The starting design is an antibody Fv modelled against the Tn5 transposase dimerisation domain-containing protein from Gammaproteobacteria. The structures and outcomes here are all computed, so read every effect on binding as a prediction, not a measurement.

Target: MLARECPDASCHIVFTEEEWKVAYMMAHHKKPPNKPIPLSKMLNLIAQFGGYLNRKNDGEPGPTAIWIGLQRLRNFIKAKNVYDGISI

Starting design: VH: QVQLVQSGGGLVKPGGSLRLSCAASGFTFSDYDMSWIRQAPGKGLEWVSDINDDGSEIEYADFVKGRLTISRDNVKNSMYLHMNSLRVEDTAVYYCARINFGAGVWGQGTLVTVSA VL: EIVMTQSPGTLSLSPGETATLSCRASQMVKYQLVAWYQQRRGQAPRLLIYGASFRHTDTPDRFRGSGSGTDFILTISRLEPEDFAVYYCQYNYSSQGTFGQGTKLEIK

Predicted starting complex, target first:
């Protein structure tokens, strides 16, 4: 029925606005863009947060690094929101 | 092996110019933001400048006042600090660093000495 | 502009003891974007902790970062001889890449 979605919708289905903006800020130390980043870039950032080294000739990040990185990100956001009360 | 190798330092008189170089290897340089950080002899670390992955966004510390210019060449996998109108207080070891969840990869440092 | 103030300036301890290093921001930091660096004599700095509490690759688990808002702590348990060095905190966000002035951890 709803067969096609814009590329930005797929980013929203997988990650909240807070999740991708916080990941961006942790990696780049800069104000995040107004539009969601590409899903492939977000997964790469998450994998690096999970220990993926992203060296030349490393393959694509595996599910373990993505899972660890995602748990770290979500726990960081939860703890930050409890203490700071800051919304993005 | 992820590595940053620096060159281009030296002795220069006040008002002089110098170019520092930072060559990257072992990672996709164009994916990463980069930084210059300096340390005067016997002093602490002082942030100088950041440049984003494609070079479109640049930030400088206030003390720079247009005298230092950061740039990068993603074809040559290199970053530069163009230093002009140098002052004695610019005397420091200058480090390049890769930004990714903090500054996790550092060059070996390059000494710049500004002396009459 | 945000100022990062470290204390103490110098901390004298023996191997096996626990060091507690403090870093205070002049105003609330964004998103806990505080990092801790170690610098041994004659070497480039080394990232230990990012995001206030996450250990960088190869940072020993005896290094623990904590804190939020304006107050941040680096705790080093079971001090080893190689841990006697200078430690810097940094807040880095956009045009504010401010380092603290450093804490020298020296052998008693």
């Amino acid at each position: 029925m709803l067969a096609r979605e814009c590329p930005d919708a797929s980013c929203h289905i997988v990650f909240t606005e807070e999740e991708w903006k916080v990941a961006y800020m942790m990696a780049h130390h800069k104000k995040p863009p107004n539009k969601p980043i590409p899903l492939s870039k977000m997964l790469n950032l998450i994998a690096q947060f999970g220990g993926y080294l992203n060296r030349k000739n490393d393959g694509e990040p595996g599910p373990t690094a993505i899972w660890i990185g995602l748990q770290r990100l979500r726990n960081f956001i939860k703890a930050k929101n409890v203490y700071d009360g800051i919304s993005i | 092996q992820v590595q940053l190798v620096q060159s281009g330092g030296g002795l220069v008189k006040p008002g002089g110019s110098l170019r520092l170089s930072c060559a990257a290897s072992g990672f996709t340089f164009s994916d990463y933001d980069m930084s210059w950080i300096r340390q005067a002899p016997g002093k602490g670390l002082e942030w100088v400048s950041d440049i984003n992955d494609d070079g479109s966004e640049i930030e400088y510390a206030d003390f720079v006042k247009g005298r230092l210019t950061i740039s990068r060449d993603n074809v040559k996998n290199s970053m530069y600090l163009h230093m002009n109108s140098l002052r004695v207080e610019d005397t420091a070891v200058y480090y390049c660093a890769r930004i990714n969840f903090g500054a996790g990869v550092w060059g070996q440092g390059t000494l710049v000495t500004v002396s009459a | 502009e945000i100022v990062m103030t470290q204390s103490p300036g110098t901390l004298s301890l023996s191997p096996g003891e626990t060091a507690t290093l403090s870093c205070r921001a002049s105003q609330m930091v964004k998103y806990q974007l505080v990092a801790w660096y170690q610098q041994r004599r004659g070497q480039a700095p080394r990232l230990l902790i990012y995001g206030a509490s996450f250990r960088h690759t190869d940072t020993p688990d005896r290094f623990r970062g904590s804190g939020s808002g304006t107050d941040f702590i680096l705790t080093i348990s079971r001090l080893e001889p190689e841990d006697f060095a200078v430690y810097y905190c940094q807040y880095n966000y956009s045009s504010q890449g401010t380092f603290g002035q450093g804490t020298k951890l020296e052998i008693k």

Heavy-chain residues carry the prefix H:, light-chain residues carry L:, and target residues have none. Numbering runs sequentially along each chain and follows no antibody scheme.

At the outset, H:F101 in CDR-H3 lies against a mostly hydrophobic helical surface made of M26, A27, Q48 and F49. L:Y50 and L:F54 share M26 and F49, with L:F54 also reaching R72 and F76. CDR-L1 covers M25, F76 and K80, while CDR-H1 hydrogen bonds to H28 and to the loop around N54. Each step tests a mutation against the parent, the best design so far, beginning with this one.

Q: H:T28 in CDR-H1 has no steady contact with the target. Does T to K at position 28 cost us any binding?

A: No, predicted binding holds. The lysine only grazes N54, R55, K56 and D58, and H:V2 loses its contact with R55. Such light contact with a loop of mixed charge probably offers little, and the parent stays.

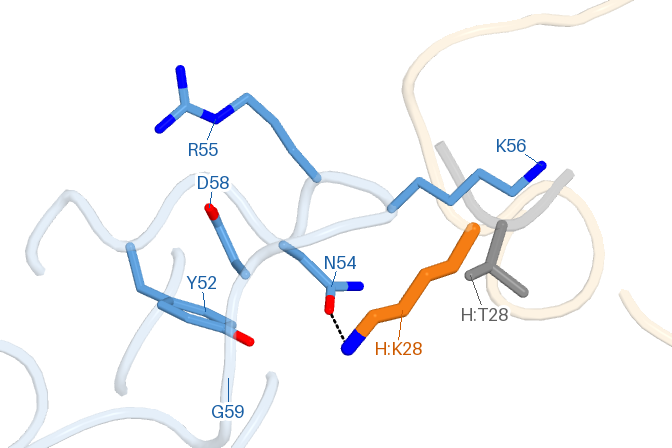
T to K at H:28 near N54, R55, K56 and D58, with the old side chain in gray, the new one in orange and target residues in blue. Throughout, dashed lines are the polar contacts of just the one model drawn; only those that persist from model to model count as bonds in the text.

Q: L:Y31 in CDR-L1 rests on M25, K80 and I88. Can I order Y to F at position 31 without worrying about losing binding?

A: Yes, binding is expected to hold steady. Phenylalanine keeps those neighbors and adds F76 and S87. L:Q32 leaves F76, while H:D53 gains a salt bridge with K41. The tyrosine hydroxyl seems dispensable, but removing it brings no advantage, so the parent is unchanged.

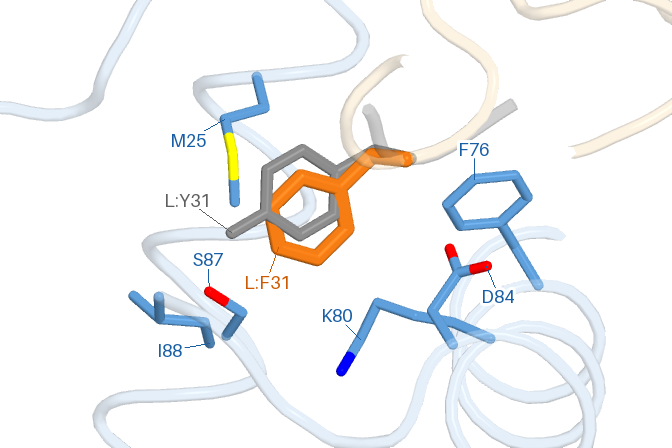
Y to F at L:31, shown with M25, F76, K80 and I88.

Q: L:N92 in CDR-L3 sits against H29. Relative to the parent, does N to D at position 92 make a tighter or a looser binder?

A: Neither; predicted affinity about matches the parent's. Aspartate adds hydrogen bonding to H29, and L:M28 reaches Y83. The new bonds may only repay the cost of drawing a charged group out of water. The mutation is not kept.

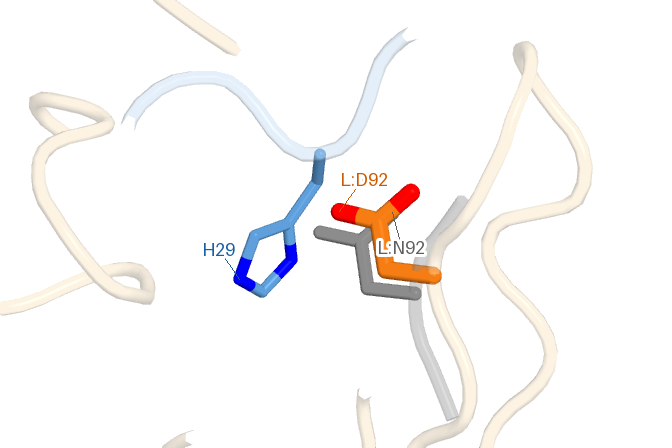
N to D at L:92, beside H29.

Q: H:D33 in CDR-H1 touches H28 and hydrogen bonds to it. Could you check whether D to R at position 33 gives the target a stronger partner?

A: No, the prediction is a weaker one. Arginine gives up H28 and lies against K30, putting positive charge next to positive charge. The lost bond and the repulsion probably both count, and the aspartate stays.

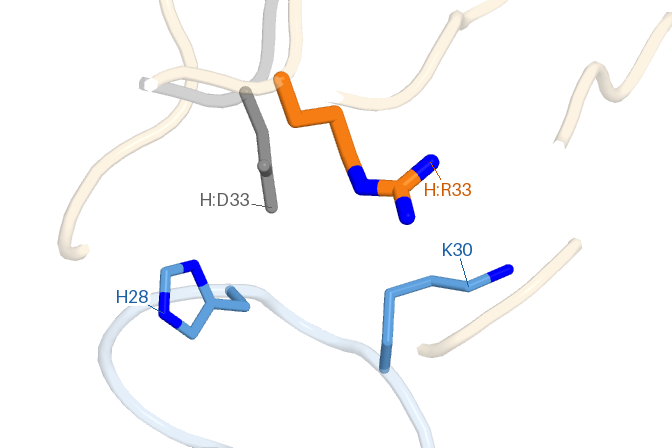
D to R at H:33, shown with H28 and K30.

Q: The ring of L:Y31 spans M25, K80 and I88. Is the variant with Y to S at position 31 predicted to bind more strongly?

A: Yes, it appears to, and it becomes the parent. Serine itself barely reaches F76, but the antibody shifts: L:K30 settles on M25, and L:Q32 on M25 and M26. In exchange, L:L33 leaves M26, and H:V2 and H:G26 let go of R55 and K56. Since tyrosine and phenylalanine fare alike here, a bulky ring may have been keeping the rest of CDR-L1 from a better seat.

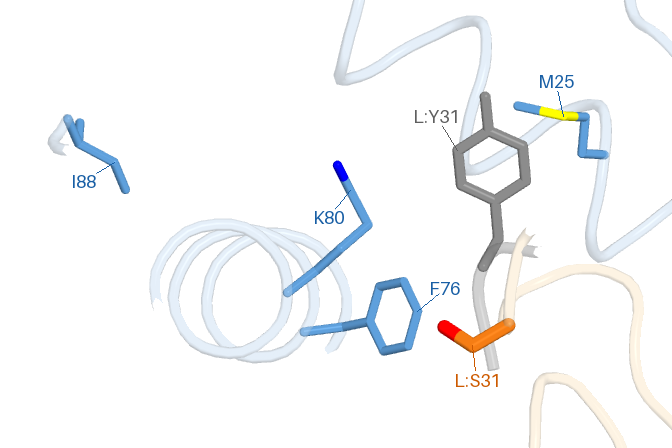
Y to S at L:31, shown with M25, F76, K80 and I88.

Q: H:N100 in CDR-H3 hydrogen bonds to Q48. Does N to G at position 100 cost us anything?

A: Yes, a loss of binding is predicted, so the asparagine remains. Glycine only brushes A27, H28 and H29, and the pose moves. CDR-H1 gains hydrogen bonds to N54, but H:D33 loses its bond to H28, H:I99 comes off H28, and the salt bridge from H:E57 to K30 breaks. Asparagine likely steadies the loop as well as supplying a polar contact.

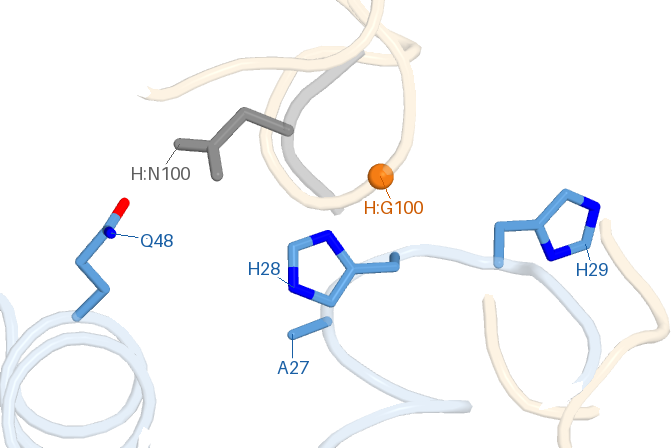
N to G at H:100, shown with A27, H28, H29 and Q48.

Q: L:S94 in CDR-L3 is barely in contact with K31 in this parent. Can I order S to D at position 94 without risking binding?

A: Yes, predicted binding stays about level. Aspartate rests against K31 but forms no salt bridge, which suggests that placing opposite charges near each other is not enough here. The parent keeps its serine.

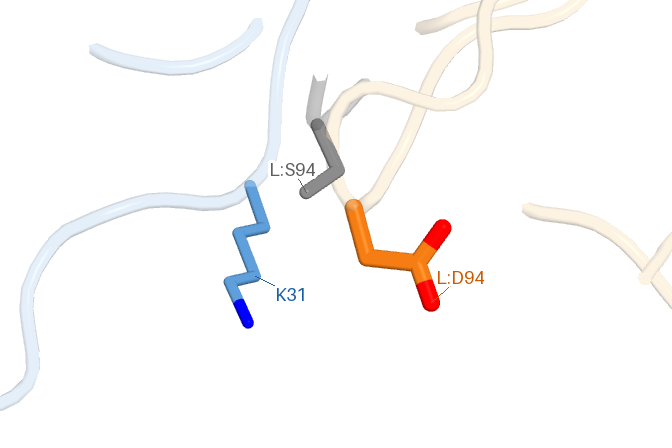
S to D at L:94, beside K31.

Q: With L:S31 in place, H:T28 just grazes K56. Does T to K at position 28 make this parent a tighter or a looser binder?

A: Neither; the modelled affinity is about the same. This time lysine hydrogen bonds to N54 and lies along N54, R55 and K56, while H:D31 bonds to N54 and H:Y32 to Q48. The added contacts would suggest a gain, so they do not explain the result. The threonine stays.

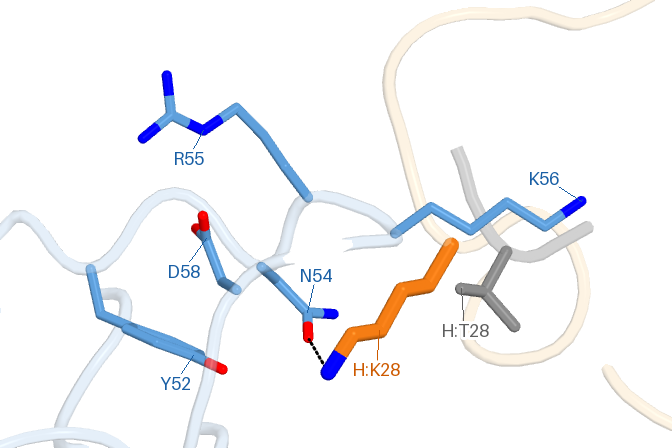
T to K at H:28 in the L:S31 background, shown with N54, R55, K56 and D58.

Q: L:F54 in CDR-L2 lies against M26, F49, R72 and F76. Could you check whether F to R at position 54 makes a stronger partner for the target?

A: No, it is predicted to make a weaker one and is set aside. Arginine still touches R72 and F76 but loses M26 and F49, and the pose shifts. It probably suffers both from removing a ring from a hydrophobic patch and from bringing a like charge close to R72.

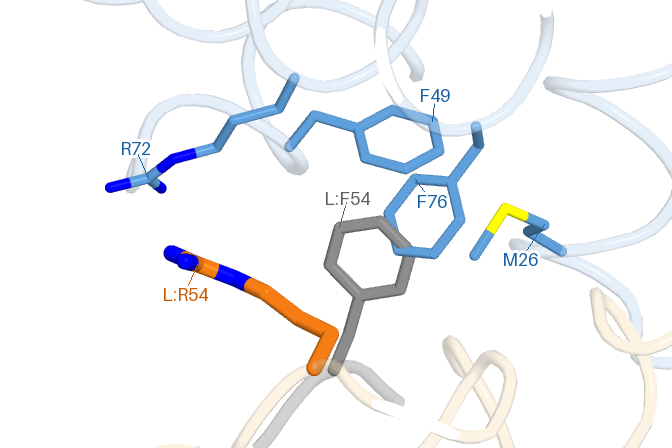
F to R at L:54, shown with M26, F49, R72 and F76.

Q: H:F101 contacts M26, A27, Q48 and F49, and its backbone bonds to that of A27. Is the variant with F to V at position 101 predicted to bind more strongly?

A: No, it appears to bind more weakly. Valine makes backbone hydrogen bonds with M26 and A27 but packs only against M26. The antibody moves, and the light chain picks up A79, K80 and Y83. Valine is hydrophobic but apparently too short to replace the ring, so phenylalanine stays.

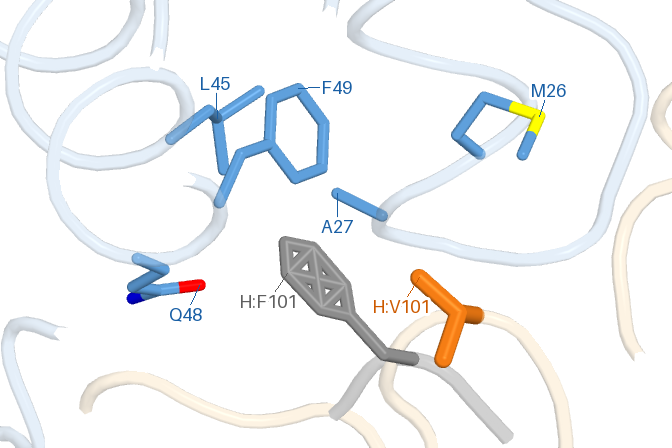
F to V at H:101, shown with M26, A27, Q48 and F49.

Q: L:G51 in CDR-L2 makes only glancing contact with M26 and F76. Does G to F at position 51 cost us any binding?

A: Yes, the predicted loss is large, and the glycine is retained. The new ring does pack against M26 and F76, but the pose changes. H:F101 leaves F49, and H:D33 and H:E57 lose their salt bridges to K30, despite fresh contacts elsewhere with H29, K30 and K56. The ring seems to act as a wedge where there is little room.

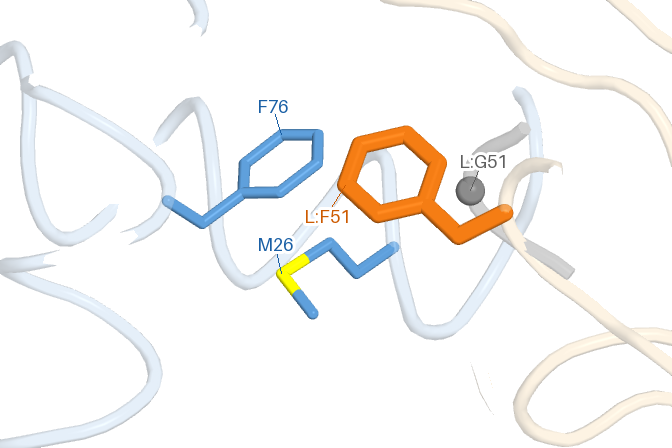
G to F at L:51, shown with M26 and F76.

Q: L:Y50, a framework residue, rests on M26 and F49. Can I order Y to T at position 50 without worrying about binding?

A: No, binding is predicted to drop. Threonine scarcely reaches M26 and no longer meets F49, and the antibody shifts. The tyrosine ring probably completes the cover over this hydrophobic patch, and it is kept.

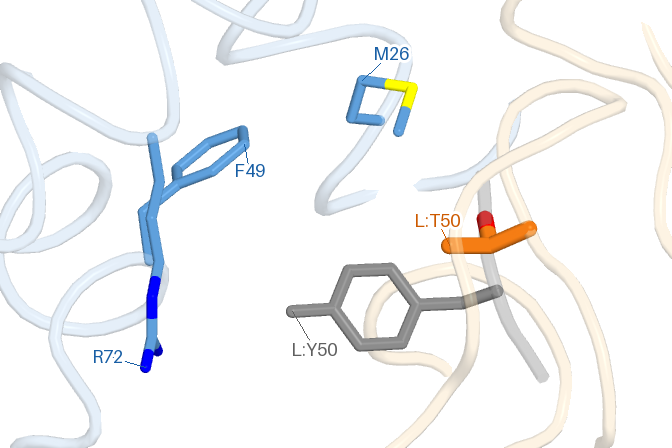
Y to T at L:50, shown with M26, F49 and R72.

Q: H:G102 in CDR-H3 lightly touches M26 and H29. Does G to L at position 102 give a tighter or a looser binder than the parent?

A: Looser, by prediction, so it is not carried forward. Leucine finds Q48 and F49 in a shifted pose, and CDR-H1 gains hydrogen bonds to N54 and K56. However, H:D33 loses its bond to H28, H:I99 leaves H28 and H:E57 parts from K30. Making room for the side chain appears to cost more than its packing returns.

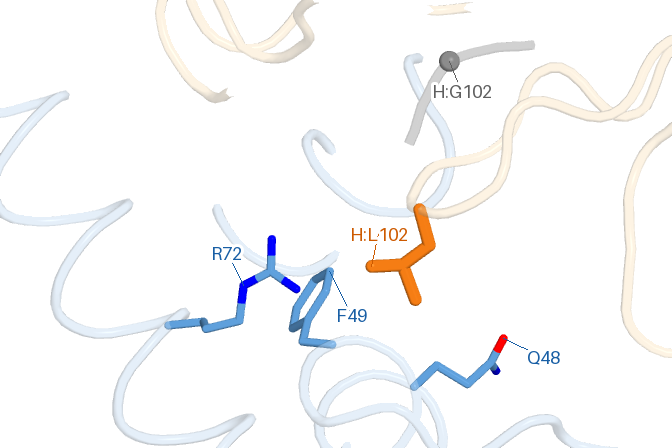
G to L at H:102, with the old binder laid onto the new pose and Q48, F49 and R72 drawn.

Q: Starting again from H:G102 and its faint contact with M26 and H29, could you check whether G to R at position 102 gives a stronger partner?

A: No, the computed result is a weaker one, and the parent stands. Arginine hydrogen bonds to the backbone of Q48, but the pose moves, separating H:E57 from K30, H:I99 from H28 and H:F101 from M26. A hydrophobic and a charged replacement disturb some of the same contacts, which points to a need for glycine's small size or backbone freedom.

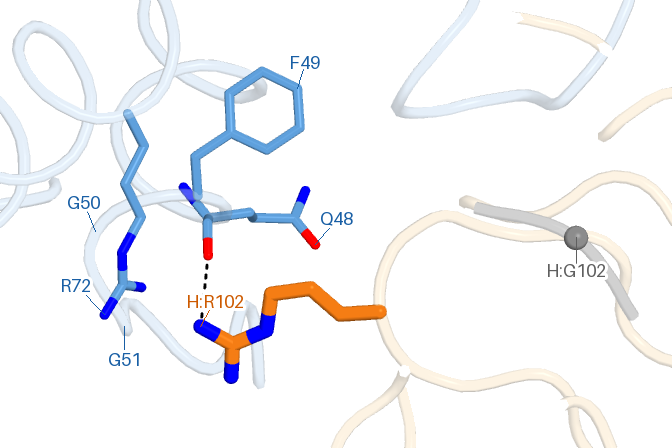
G to R at H:102, with the old binder laid onto the new pose and Q48, F49 and R72 drawn.

Q: L:Q32 in CDR-L1 lies against V22, M25, M26 and F76. Is the variant with Q to L at position 32 predicted to bind more strongly?

A: Yes, it appears stronger, and it becomes the parent, carrying L:S31 with it. Leucine packs against V22, M26 and K80. As the antibody resettles, H:T28, H:N100 and L:K30 gain hydrogen bonds to the backbones of N54, A27 and I88, respectively. A nonpolar side chain likely suits this greasy helix face better than an amide that has to shed water to sit there.

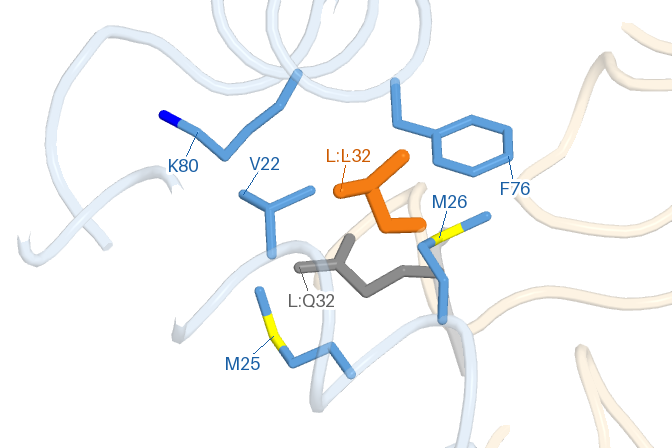
Q to L at L:32, shown with V22, M25, M26, F76 and K80.

Q: In this parent, L:F54 sits on N75, F76 and A79. Does F to L at position 54 cost us anything?

A: Yes, a great deal of predicted binding is lost, and the phenylalanine stays. Leucine keeps only F76. H:F101 comes off F76, and the bonds to the backbones of A27 and I88 disappear, although others form with N54 and Q48. Taken with the arginine variant, this suggests the position needs a broad aromatic ring, and that being hydrophobic is not sufficient.

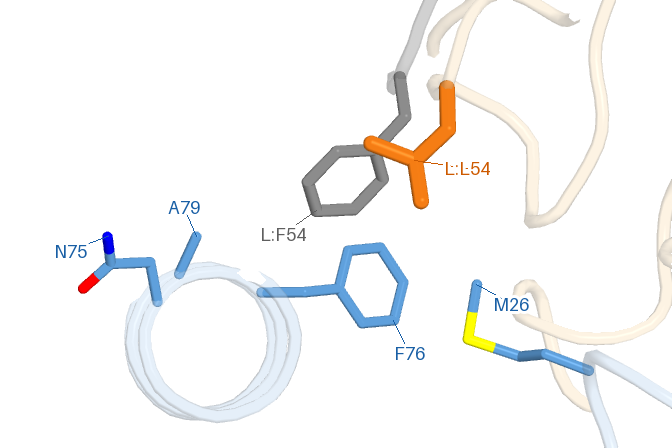
F to L at L:54, shown with M26, N75, F76 and A79.

Q: H:F101 now nestles among M26, F49, R72 and F76, with a backbone hydrogen bond to M26. Can I order F to P at position 101 without worrying about losing binding?

A: No, binding is expected to fall, so the parent is kept. Proline hardly touches M26 and has no backbone NH to donate. H:D33 also loses its packing on H28, and L:Y50 its bond to R72. Valine retained backbone bonding and still fared worse than its parent, so the missing ring is the likely common cause.

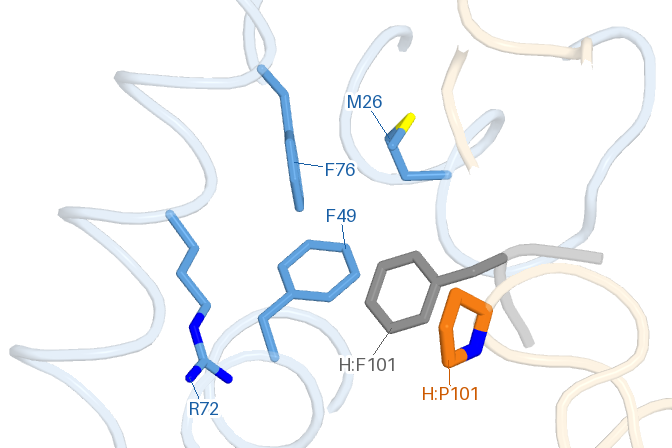
F to P at H:101, shown with M26, F49, R72 and F76.

The best design overall carries two light-chain mutations, Y to S at position 31 and Q to L at position 32. It is predicted to bind far better than the starting design, and its interface is modelled with confidence.

Final design: VH: QVQLVQSGGGLVKPGGSLRLSCAASGFTFSDYDMSWIRQAPGKGLEWVSDINDDGSEIEYADFVKGRLTISRDNVKNSMYLHMNSLRVEDTAVYYCARINFGAGVWGQGTLVTVSA VL: EIVMTQSPGTLSLSPGETATLSCRASQMVKSLLVAWYQQRRGQAPRLLIYGASFRHTDTPDRFRGSGSGTDFILTISRLEPEDFAVYYCQYNYSSQGTFGQGTKLEIK

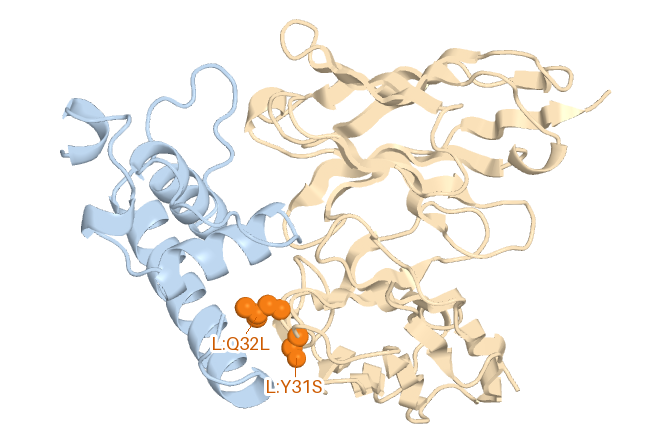
The whole final complex, with the target in pale blue, the binder in pale orange and the side chains that differ from the start as orange spheres.

For this target, the predictions favor aromatic rings over the helical surface around M26, F49, R72 and F76, supplied by H:F101, L:Y50 and L:F54. Beside them, they favor a hydrophobic L:L32 against V22 and M26, and a small L:S31, which hydrogen bonds to D84 in the final model. On the polar side, they favor H:N100 bonding near A27 and Q48, and acidic residues facing the target's lysines: H:D33 and H:E57 at K30, with H:D33 also holding H28.

The predictions argue against shrinking the three aromatic residues, adding bulk at L:G51 or H:G102, and placing positive charge next to K30 or R72. Extra polar contacts from H:28, L:92 or L:94 bring no clear predicted gain. A new contact seems worthwhile only when the aromatic core and the hold on H28 and K30 stay in place.